# Reading a nanobody's interface with bS20

The target is the bacterial small ribosomal subunit protein bS20.

Target sequence: MANHPSALKRERQAKKRRQRNRGILSAVRTAVKRVQAALSEKNQDQAKTALKDATSSLDGAASKGVIPKARASRKISRLAARVNKFLSSKASPSA

Starting nanobody, numbered sequentially rather than by an antibody scheme: QVQLVESGGALVQPGGSLRLSCAASGFTSSNVMWRWYRQAPGKEREWVAGIIVNHWVPSYEDSVEGRFTISRDDARNTVYLQMNSLKPEDTAVYYCTKMFITETGEIIGEYWGQGTQVTVSS

Backbone model:
Amino acid sequence: MANHPSALKRERQAKKRRQRNRGILSAVRTAVKRVQAALSEKNQDQAKTALKDATSSLDGAASKGVIPKARASRKISRLAARVNKFLSSKASPSA
Amino acid sequence: QVQLVESGGALVQPGGSLRLSCAASGFTSSNVMWRWYRQAPGKEREWVAGIIVNHWVPSYEDSVEGRFTISRDDARNTVYLQMNSLKPEDTAVYYCTKMFITETGEIIGEYWGQGTQVTVSS
Repeated sequence: MANHPSALKRERQAKKRRQRNRGILSAVRTAVKRVQAALSEKNQDQAKTALKDATSSLDGAASKGVIPKARASRKISRLAARVNKFLSSKASPSA
Repeated sequence: QVQLVESGGALVQPGGSLRLSCAASGFTSSNVMWRWYRQAPGKEREWVAGIIVNHWVPSYEDSVEGRFTISRDDARNTVYLQMNSLKPEDTAVYYCTKMFITETGEIIGEYWGQGTQVTVSS
């Protein structure tokens, strides 16, 4: 009876990586969505917290090889620019 | 033209503390991101901590949160990484990066230092 231990090991490791990567990507999408929600609700404290969480999730995903580092950096910088504009926009007031 | 110089790496016992510094030369900007990365022997470089200057939002990798603190001194164009409760798995070369970004979030410059060695061993 044939025994394929290296093939079984490769398949177990591949499944584990896929499952881990899906969880990491889901956390990233959730964190990014919360930044958008905070901006839509115009909530300064929530936007700061959401940006912190999104930055951590994106940089963490890049460190684990789930997304390219360049993609993570671009997304972080774009989110940061939006949040920064919102927070430093004392212009909110308006006339 | 921008240069980054890390310092503060040393040999330290488990449970000890170190403060790393990263001094930048050249232009400053209101829209920058600072990050610390580390690379242990035989491993890929991993992100440790980051801070976005305009709104002071620090972020950390899970295994260092609560132990490491990123801070900055704008007058000296310097960021710091205070590392407490150091463990052998924190042994790595630590690199500082600085990224300049536009108002729309486009990255227009990314600079890296040469690294500073941190060794946590009894």

Every structure and outcome here is a computed prediction, with nothing measured in a lab.

## Position 33 in CDR1

The starting design has no reliably predicted placement on the target, so its Met33 has no contacts to describe. Does the M33Y mutant bind less well than the start?

Result: No, it is predicted to bind far better, and it becomes the running best. Tyr33 rests against target Thr55 and Ile76 and hydrogen-bonds to Asp59. A ring tipped with a hydroxyl seems suited to this nonpolar patch beside an acid.

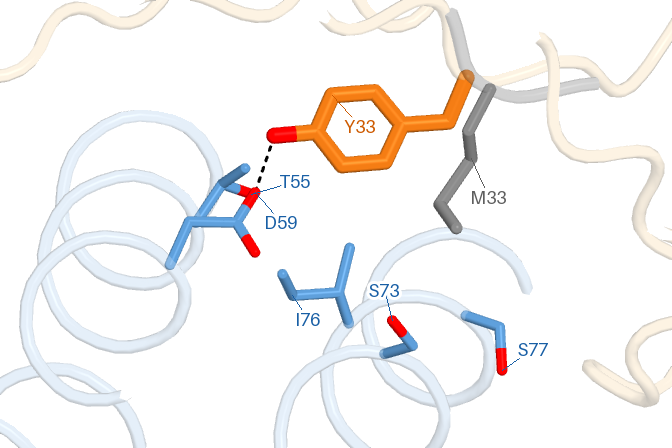
M33Y, with the old side chain gray, the new one orange, and target Thr55, Asp59, Ser73, Ile76 and Ser77 blue. Here and below, any dashes link polar atoms that lie close in one sampled model; the text follows the consensus of the predictions, so the two can differ.

Y33D replaces that tyrosine, which touches target Thr55, Asp59 and Ile76. Would swapping the running best for this mutant improve our hit?

Result: No, the prediction is a large setback, and Tyr33 stays. The nanobody can no longer be placed with confidence. Aspartate probably fails to cover the patch and is repelled by target Asp59.

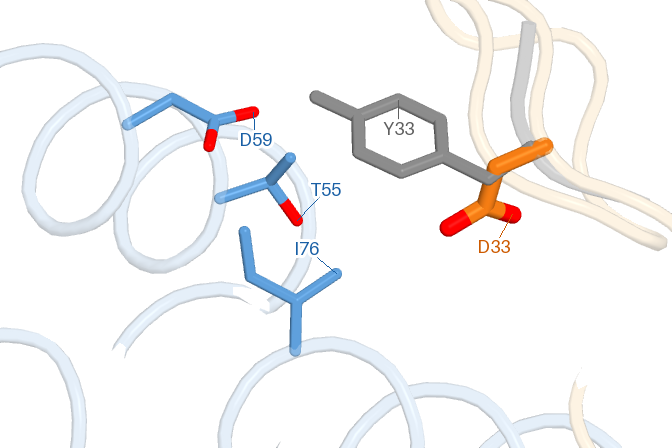
Y33D laid onto the earlier design's pose, with target Thr55, Asp59 and Ile76.

## The CDR2 and CDR3 loops

Binder His55 hydrogen-bonds to target Asn84 and lies against it and Leu87, while binder Ile101 touches target Ser77. Which label fits H55V/I101F: beneficial, detrimental or neutral?

Result: Beneficial, by prediction, and both edits carry forward. Val55 meets target Val83, Asn84 and Leu87, and Phe101 covers target Ser77, Ala80 and Ala81. Better nonpolar contact may explain the gain, though neither edit can be credited alone.

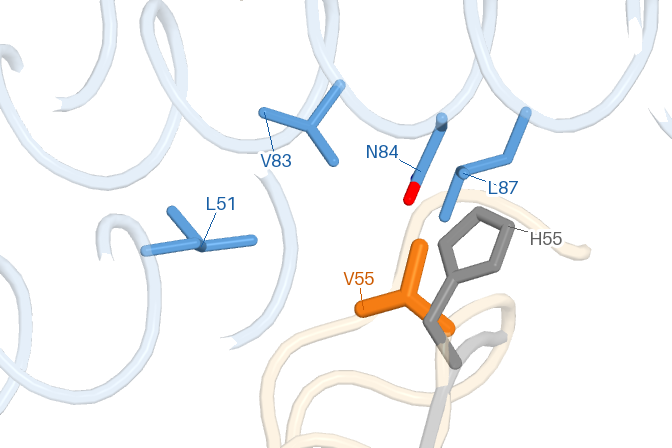
H55V beside target Leu51, Val83, Asn84 and Leu87.

In the binder, Asn54 leans on target Asn84, Trp56 has no lasting contact, and Thr104 grazes target Arg78 and Ala81. What is the expected binding outcome of N54P/W56D/T104D?

Result: Probably improved binding, so all three edits join the running best. Pro54 still meets target Asn84, Asp56 finds no partner, and Asp104 forms a salt bridge with target Lys85. The backbone of binder Val53 also gains a hydrogen bond to target Asn84. Added negative charge plausibly suits this basic target, but the gain belongs to the set.

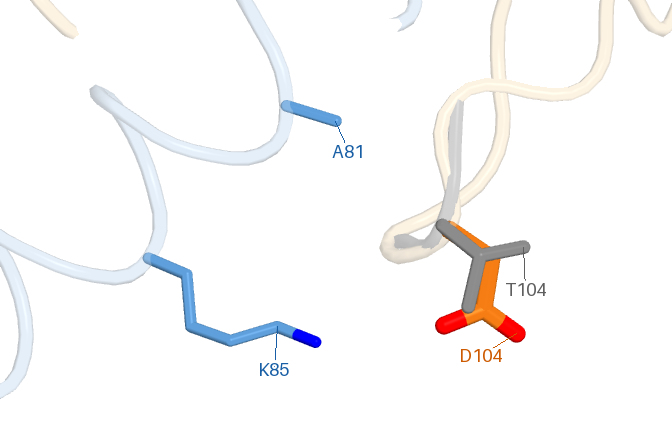
T104D beside target Ala81 and Lys85.

Binder Val55 now touches target Lys48 and Leu87, with a backbone hydrogen bond to Asn84. Binder Met99 and Phe101 both meet target Ser77, the ring also covering Ala80 and Ala81. Does V55W/M99S/F101S bind less well than the running best?

Result: Yes, it is predicted to bind less well and is set aside. Trp55 still reaches the same three target residues, but Ser99 loses contact and Ser101 offers only a hydrogen bond to target Ser77. Thinner CDR3 packing, the bulk of tryptophan, or both could be responsible.

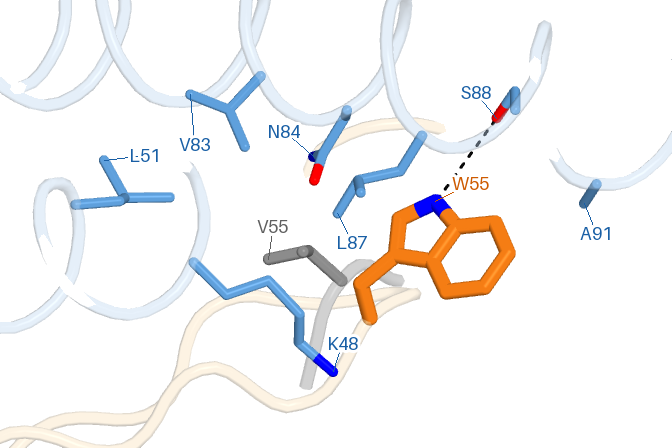
V55W among target Lys48, Leu51, Val83, Asn84 and Leu87.

Binder Val57 sits against target Lys48, Leu51 and Lys52, and binder Pro58 just brushes the last of these. Would adopting V57I/P58T improve our hit?

Result: No, it is a lateral change in predicted binding, and the running best stands. Ile57 keeps the same partners, as a similar branched side chain might. Thr58 adds a backbone hydrogen bond to target Lys52, perhaps offset by the one binder Val55 loses to target Asn84.

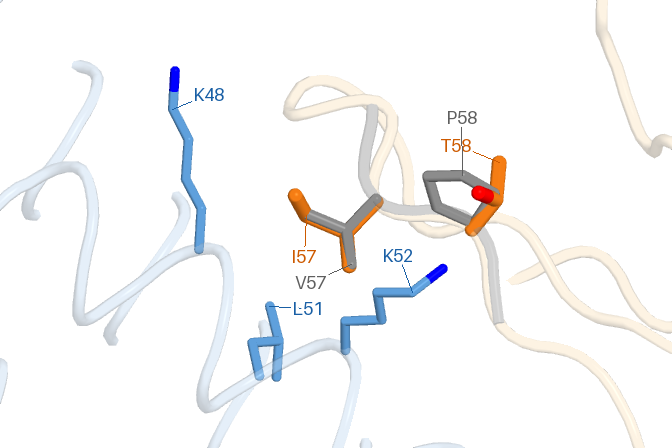
V57I/P58T beside target Lys48, Leu51 and Lys52.

In CDR3, Ile107 lies against target Ser73 and Arg74. Is I107E beneficial, detrimental or neutral?

Result: Neutral in the prediction, and it is not kept. Glu107 only skims target Ser73 and Ser77, forming no salt bridge with Arg74. The isoleucine's packing appears dispensable.

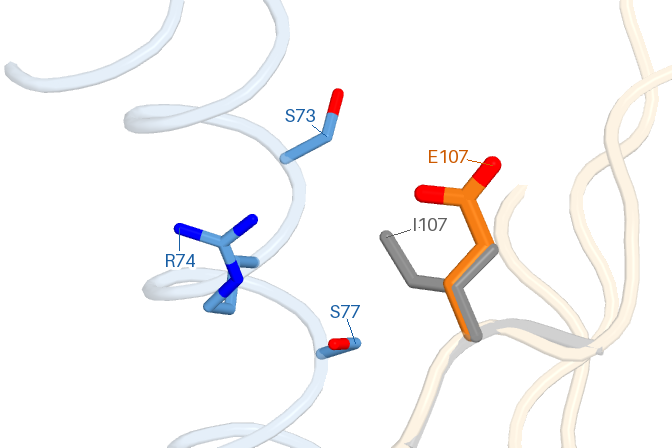
I107E beside target Ser73, Arg74 and Ser77.

Binder Phe101 spans target Ser77, Ala80 and Ala81. What binding outcome should we expect from F101N?

Result: Probably unchanged binding, and Phe101 remains. Asn101 trades the packing for a hydrogen bond to target Ser77, while CDR2 contacts rearrange. A ring seems optional here, which cautions against crediting phenylalanine for the H55V/I101F gain.

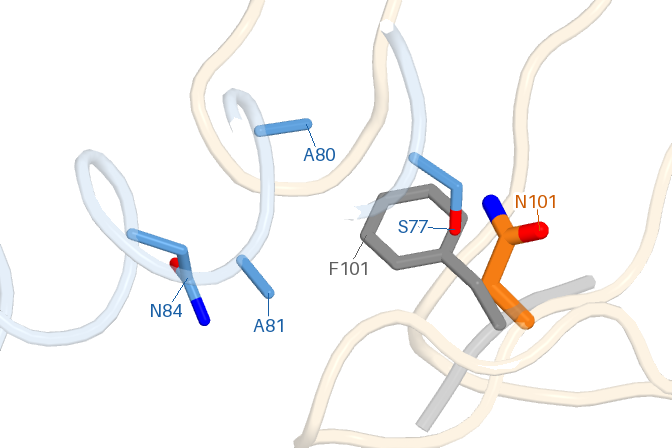
F101N beside target Ser77, Ala80, Ala81 and Asn84.

## Around target Lys52 and Asn84

Asn31 in CDR1 hydrogen-bonds to target Asn84, and Pro58 in CDR2 lightly touches target Lys52. Does N31L/P58T bind less well than the running best?

Result: No, it is predicted to bind about as well, and neither edit is retained. Leu31 rests on target Asn84, and Thr58 again makes a backbone hydrogen bond to target Lys52. The hydrogen bond from binder position 31 looks replaceable.

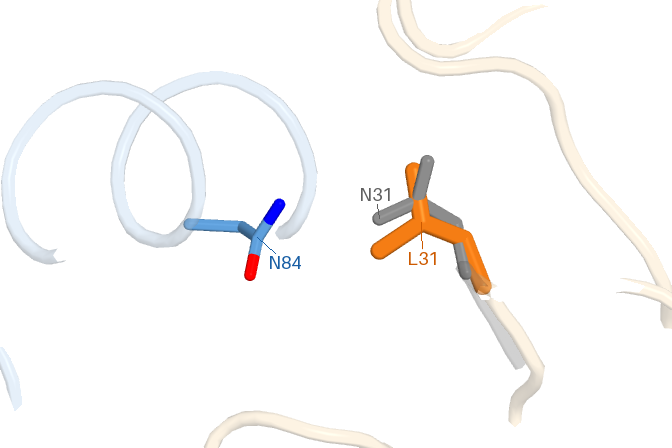
N31L beside target Asn84.

Ser59 in CDR2 hydrogen-bonds to the backbone of target Lys52 and tucks against Thr55 and Ser56. Would switching to the S59K mutant improve our hit?

Result: No, it is a predicted setback, so serine stays. Lys59 touches all three residues but lacks the hydrogen bond, and binder Trp47 loses its own to target Asp59. Binder Tyr33 and Val57 also shed some packing, suggesting that a long side chain disturbs a close fit.

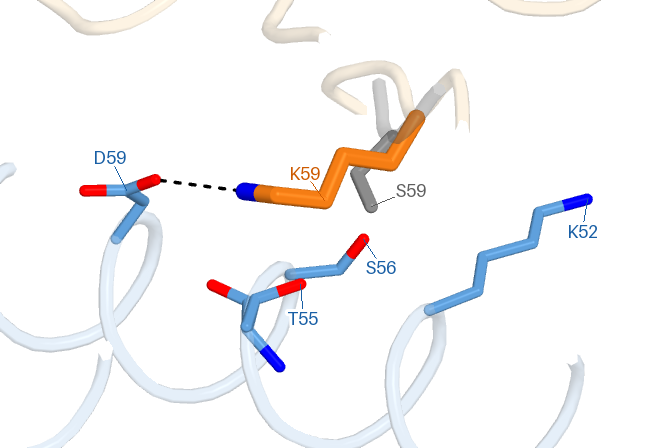
S59K beside target Lys52, Thr55, Ser56 and Asp59.

Binder Tyr33 engages target Thr55, Asp59 and Ile76, while binder Val57 and Ser59 together cover target Lys48, Leu51, Lys52, Thr55 and Ser56. Which label suits Y33P/V57F/S59Q: beneficial, detrimental or neutral?

Result: Strongly detrimental, by prediction, and the mutant is dropped. No dependable pose remains from which to read contacts. Losing tyrosine fits the other results at position 33, but the two larger CDR2 side chains may contribute.

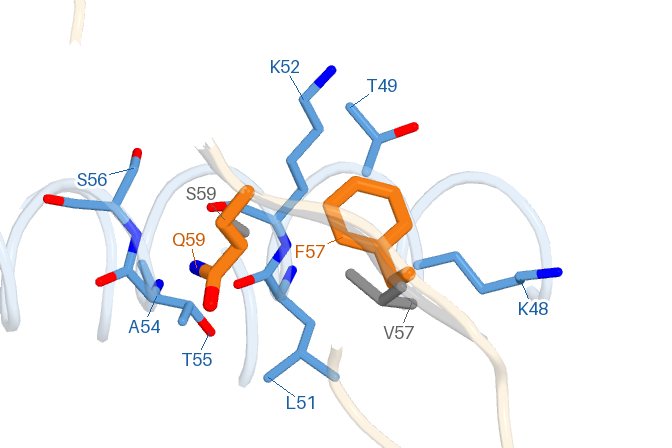
V57F/S59Q laid onto the earlier design's pose, with target Lys48, Leu51, Lys52, Thr55 and Ser56.

Binder Pro54 rests on target Asn84, and P54N restores the starting residue. What is the expected effect on binding?

Result: Probably no change, and Pro54 is kept. Asn54 meets the same partner. Binder Asn31 and Val53 lose their hydrogen bonds to target Asn84, while binder Val55 gains contacts. Proline therefore seems unnecessary for the N54P/W56D/T104D gain, pointing to one or both of the other edits.

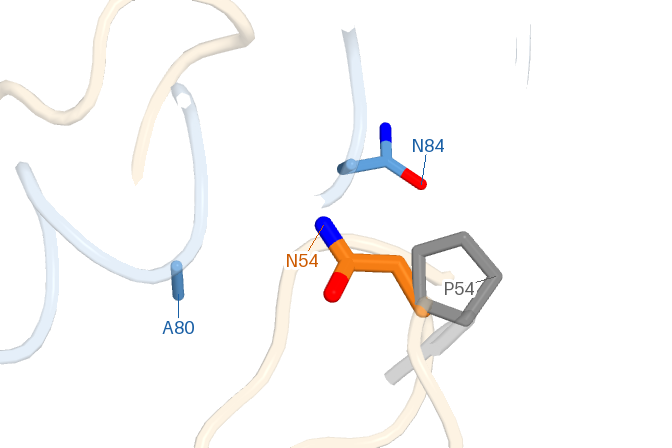
P54N beside target Ala80 and Asn84.

F101Y adds a hydroxyl to the binder ring lying over target Ser77, Ala80 and Ala81. Does this mutant bind less well than the running best?

Result: No, its modelled binding is about equal, and the running best holds. Tyr101 keeps the packing and hydrogen-bonds to target Asn84, while binder Val53 loses its backbone bond to that residue. One bond may simply replace the other.

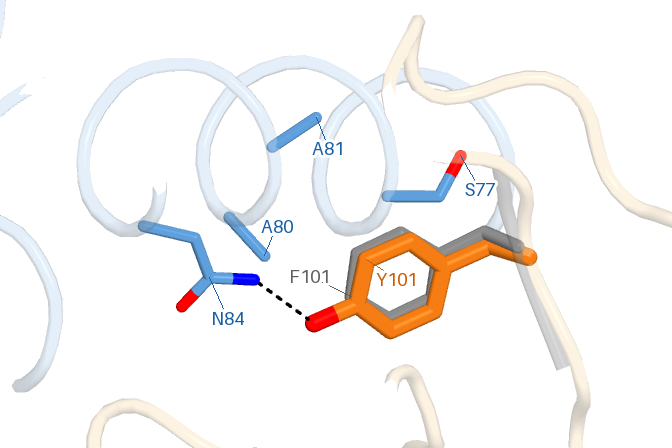
F101Y beside target Ser77, Ala80, Ala81 and Asn84.

## The centre and the rim

Arg35 in CDR1 forms a salt bridge with target Asp59 and a hydrogen bond to Ser73. Binder Ser59 contacts target Lys52, Thr55 and Ser56. Would trading the running best for R35N/S59E improve our hit?

Result: No, a large setback is predicted, and both edits are discarded. Asn35 hardly reaches target Asp59, and Glu59 puts a negative charge close to that acid. Binder Trp47 also loses hydrogen bonds to target Asp59 and Ser63. The missing salt bridge and new repulsion are both plausible causes, which this mutant cannot separate.

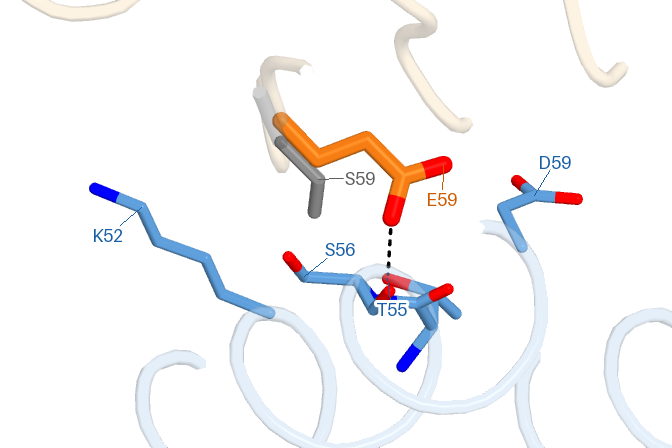
S59E beside target Lys52, Thr55, Ser56 and Asp59.

Ile52 in CDR2 nestles against target Leu51, Thr55 and Ala80. Should I52F be labelled beneficial, detrimental or neutral?

Result: Neutral, as computed, so Ile52 stays. Phe52 additionally reaches target Ile76, and binder Glu106 gains a salt bridge with target Arg78. However, binder Val53 and Val55 lose backbone hydrogen bonds to target Asn84, so gains and losses may cancel.

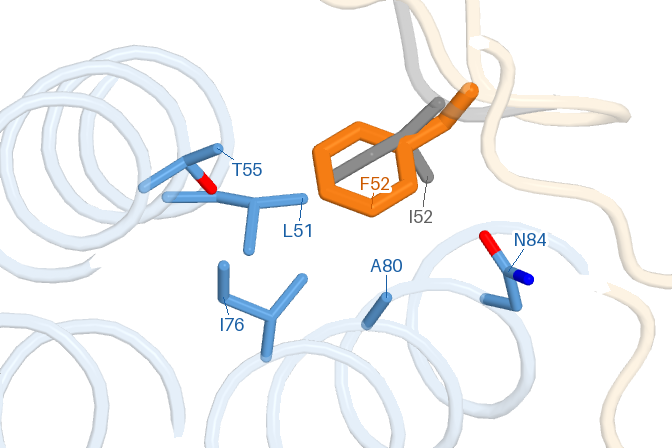
I52F among target Leu51, Thr55, Ile76, Ala80 and Asn84.

Ser29 in CDR1 and Ile108 in CDR3 make no consistent target contact, while binder Pro54 touches target Asn84. What is the expected binding outcome of S29F/P54N/I108L?

Result: Probably unchanged binding, leaving the running best in place. Phe29 and Leu108 find no steady partners, and Asn54 only grazes target Asn84. These positions seem to contribute little.

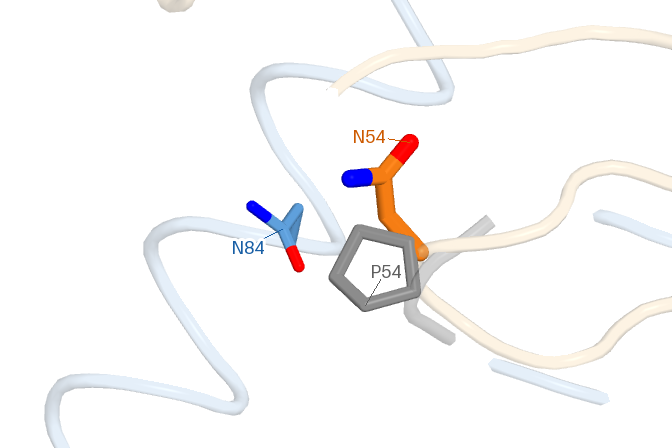
P54N with target Asn84.

## The whole interface

The overall best design carries M33Y/N54P/H55V/W56D/I101F/T104D. It has a confidently modelled interface and is predicted to bind far better than the start.

Final sequence: QVQLVESGGALVQPGGSLRLSCAASGFTSSNVYWRWYRQAPGKEREWVAGIIVPVDVPSYEDSVEGRFTISRDDARNTVYLQMNSLKPEDTAVYYCTKMFFTEDGEIIGEYWGQGTQVTVSS

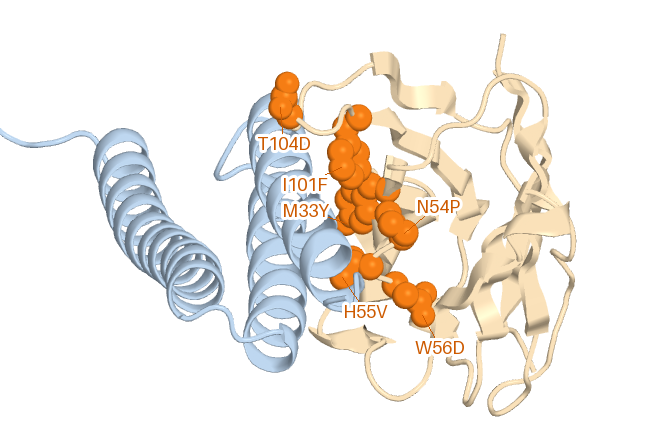
The final complex, with the target pale blue, the binder pale orange, and side chains that differ from the start as orange spheres.

The predictions favor a binder organized around target Asp59 and the neighboring helical surface at Thr55 and Ile76. Binder Tyr33 has the clearest support, supplying both a ring and a hydrogen bond. Positively charged Arg35 and framework Trp47 engage the same acid, though neither is edited alone, and small, polar Ser59 fits against the target backbone.

Around this centre, the favored design has nonpolar side chains at binder positions 52, 55, 57 and 99, and aspartates at 56 and 104, the latter paired with target Lys85. Support for these comes mostly from combined edits. Binder positions 31, 54, 58, 101 and 107 tolerate some variation, and an extra contact does not by itself improve predicted binding.

The predictions argue against replacing binder Tyr33, lengthening the side chain at binder position 59, or pairing a bulky residue at 55 with serines at 99 and 101. They also disfavor removing the positive partner of target Asp59 while placing another acid beside it.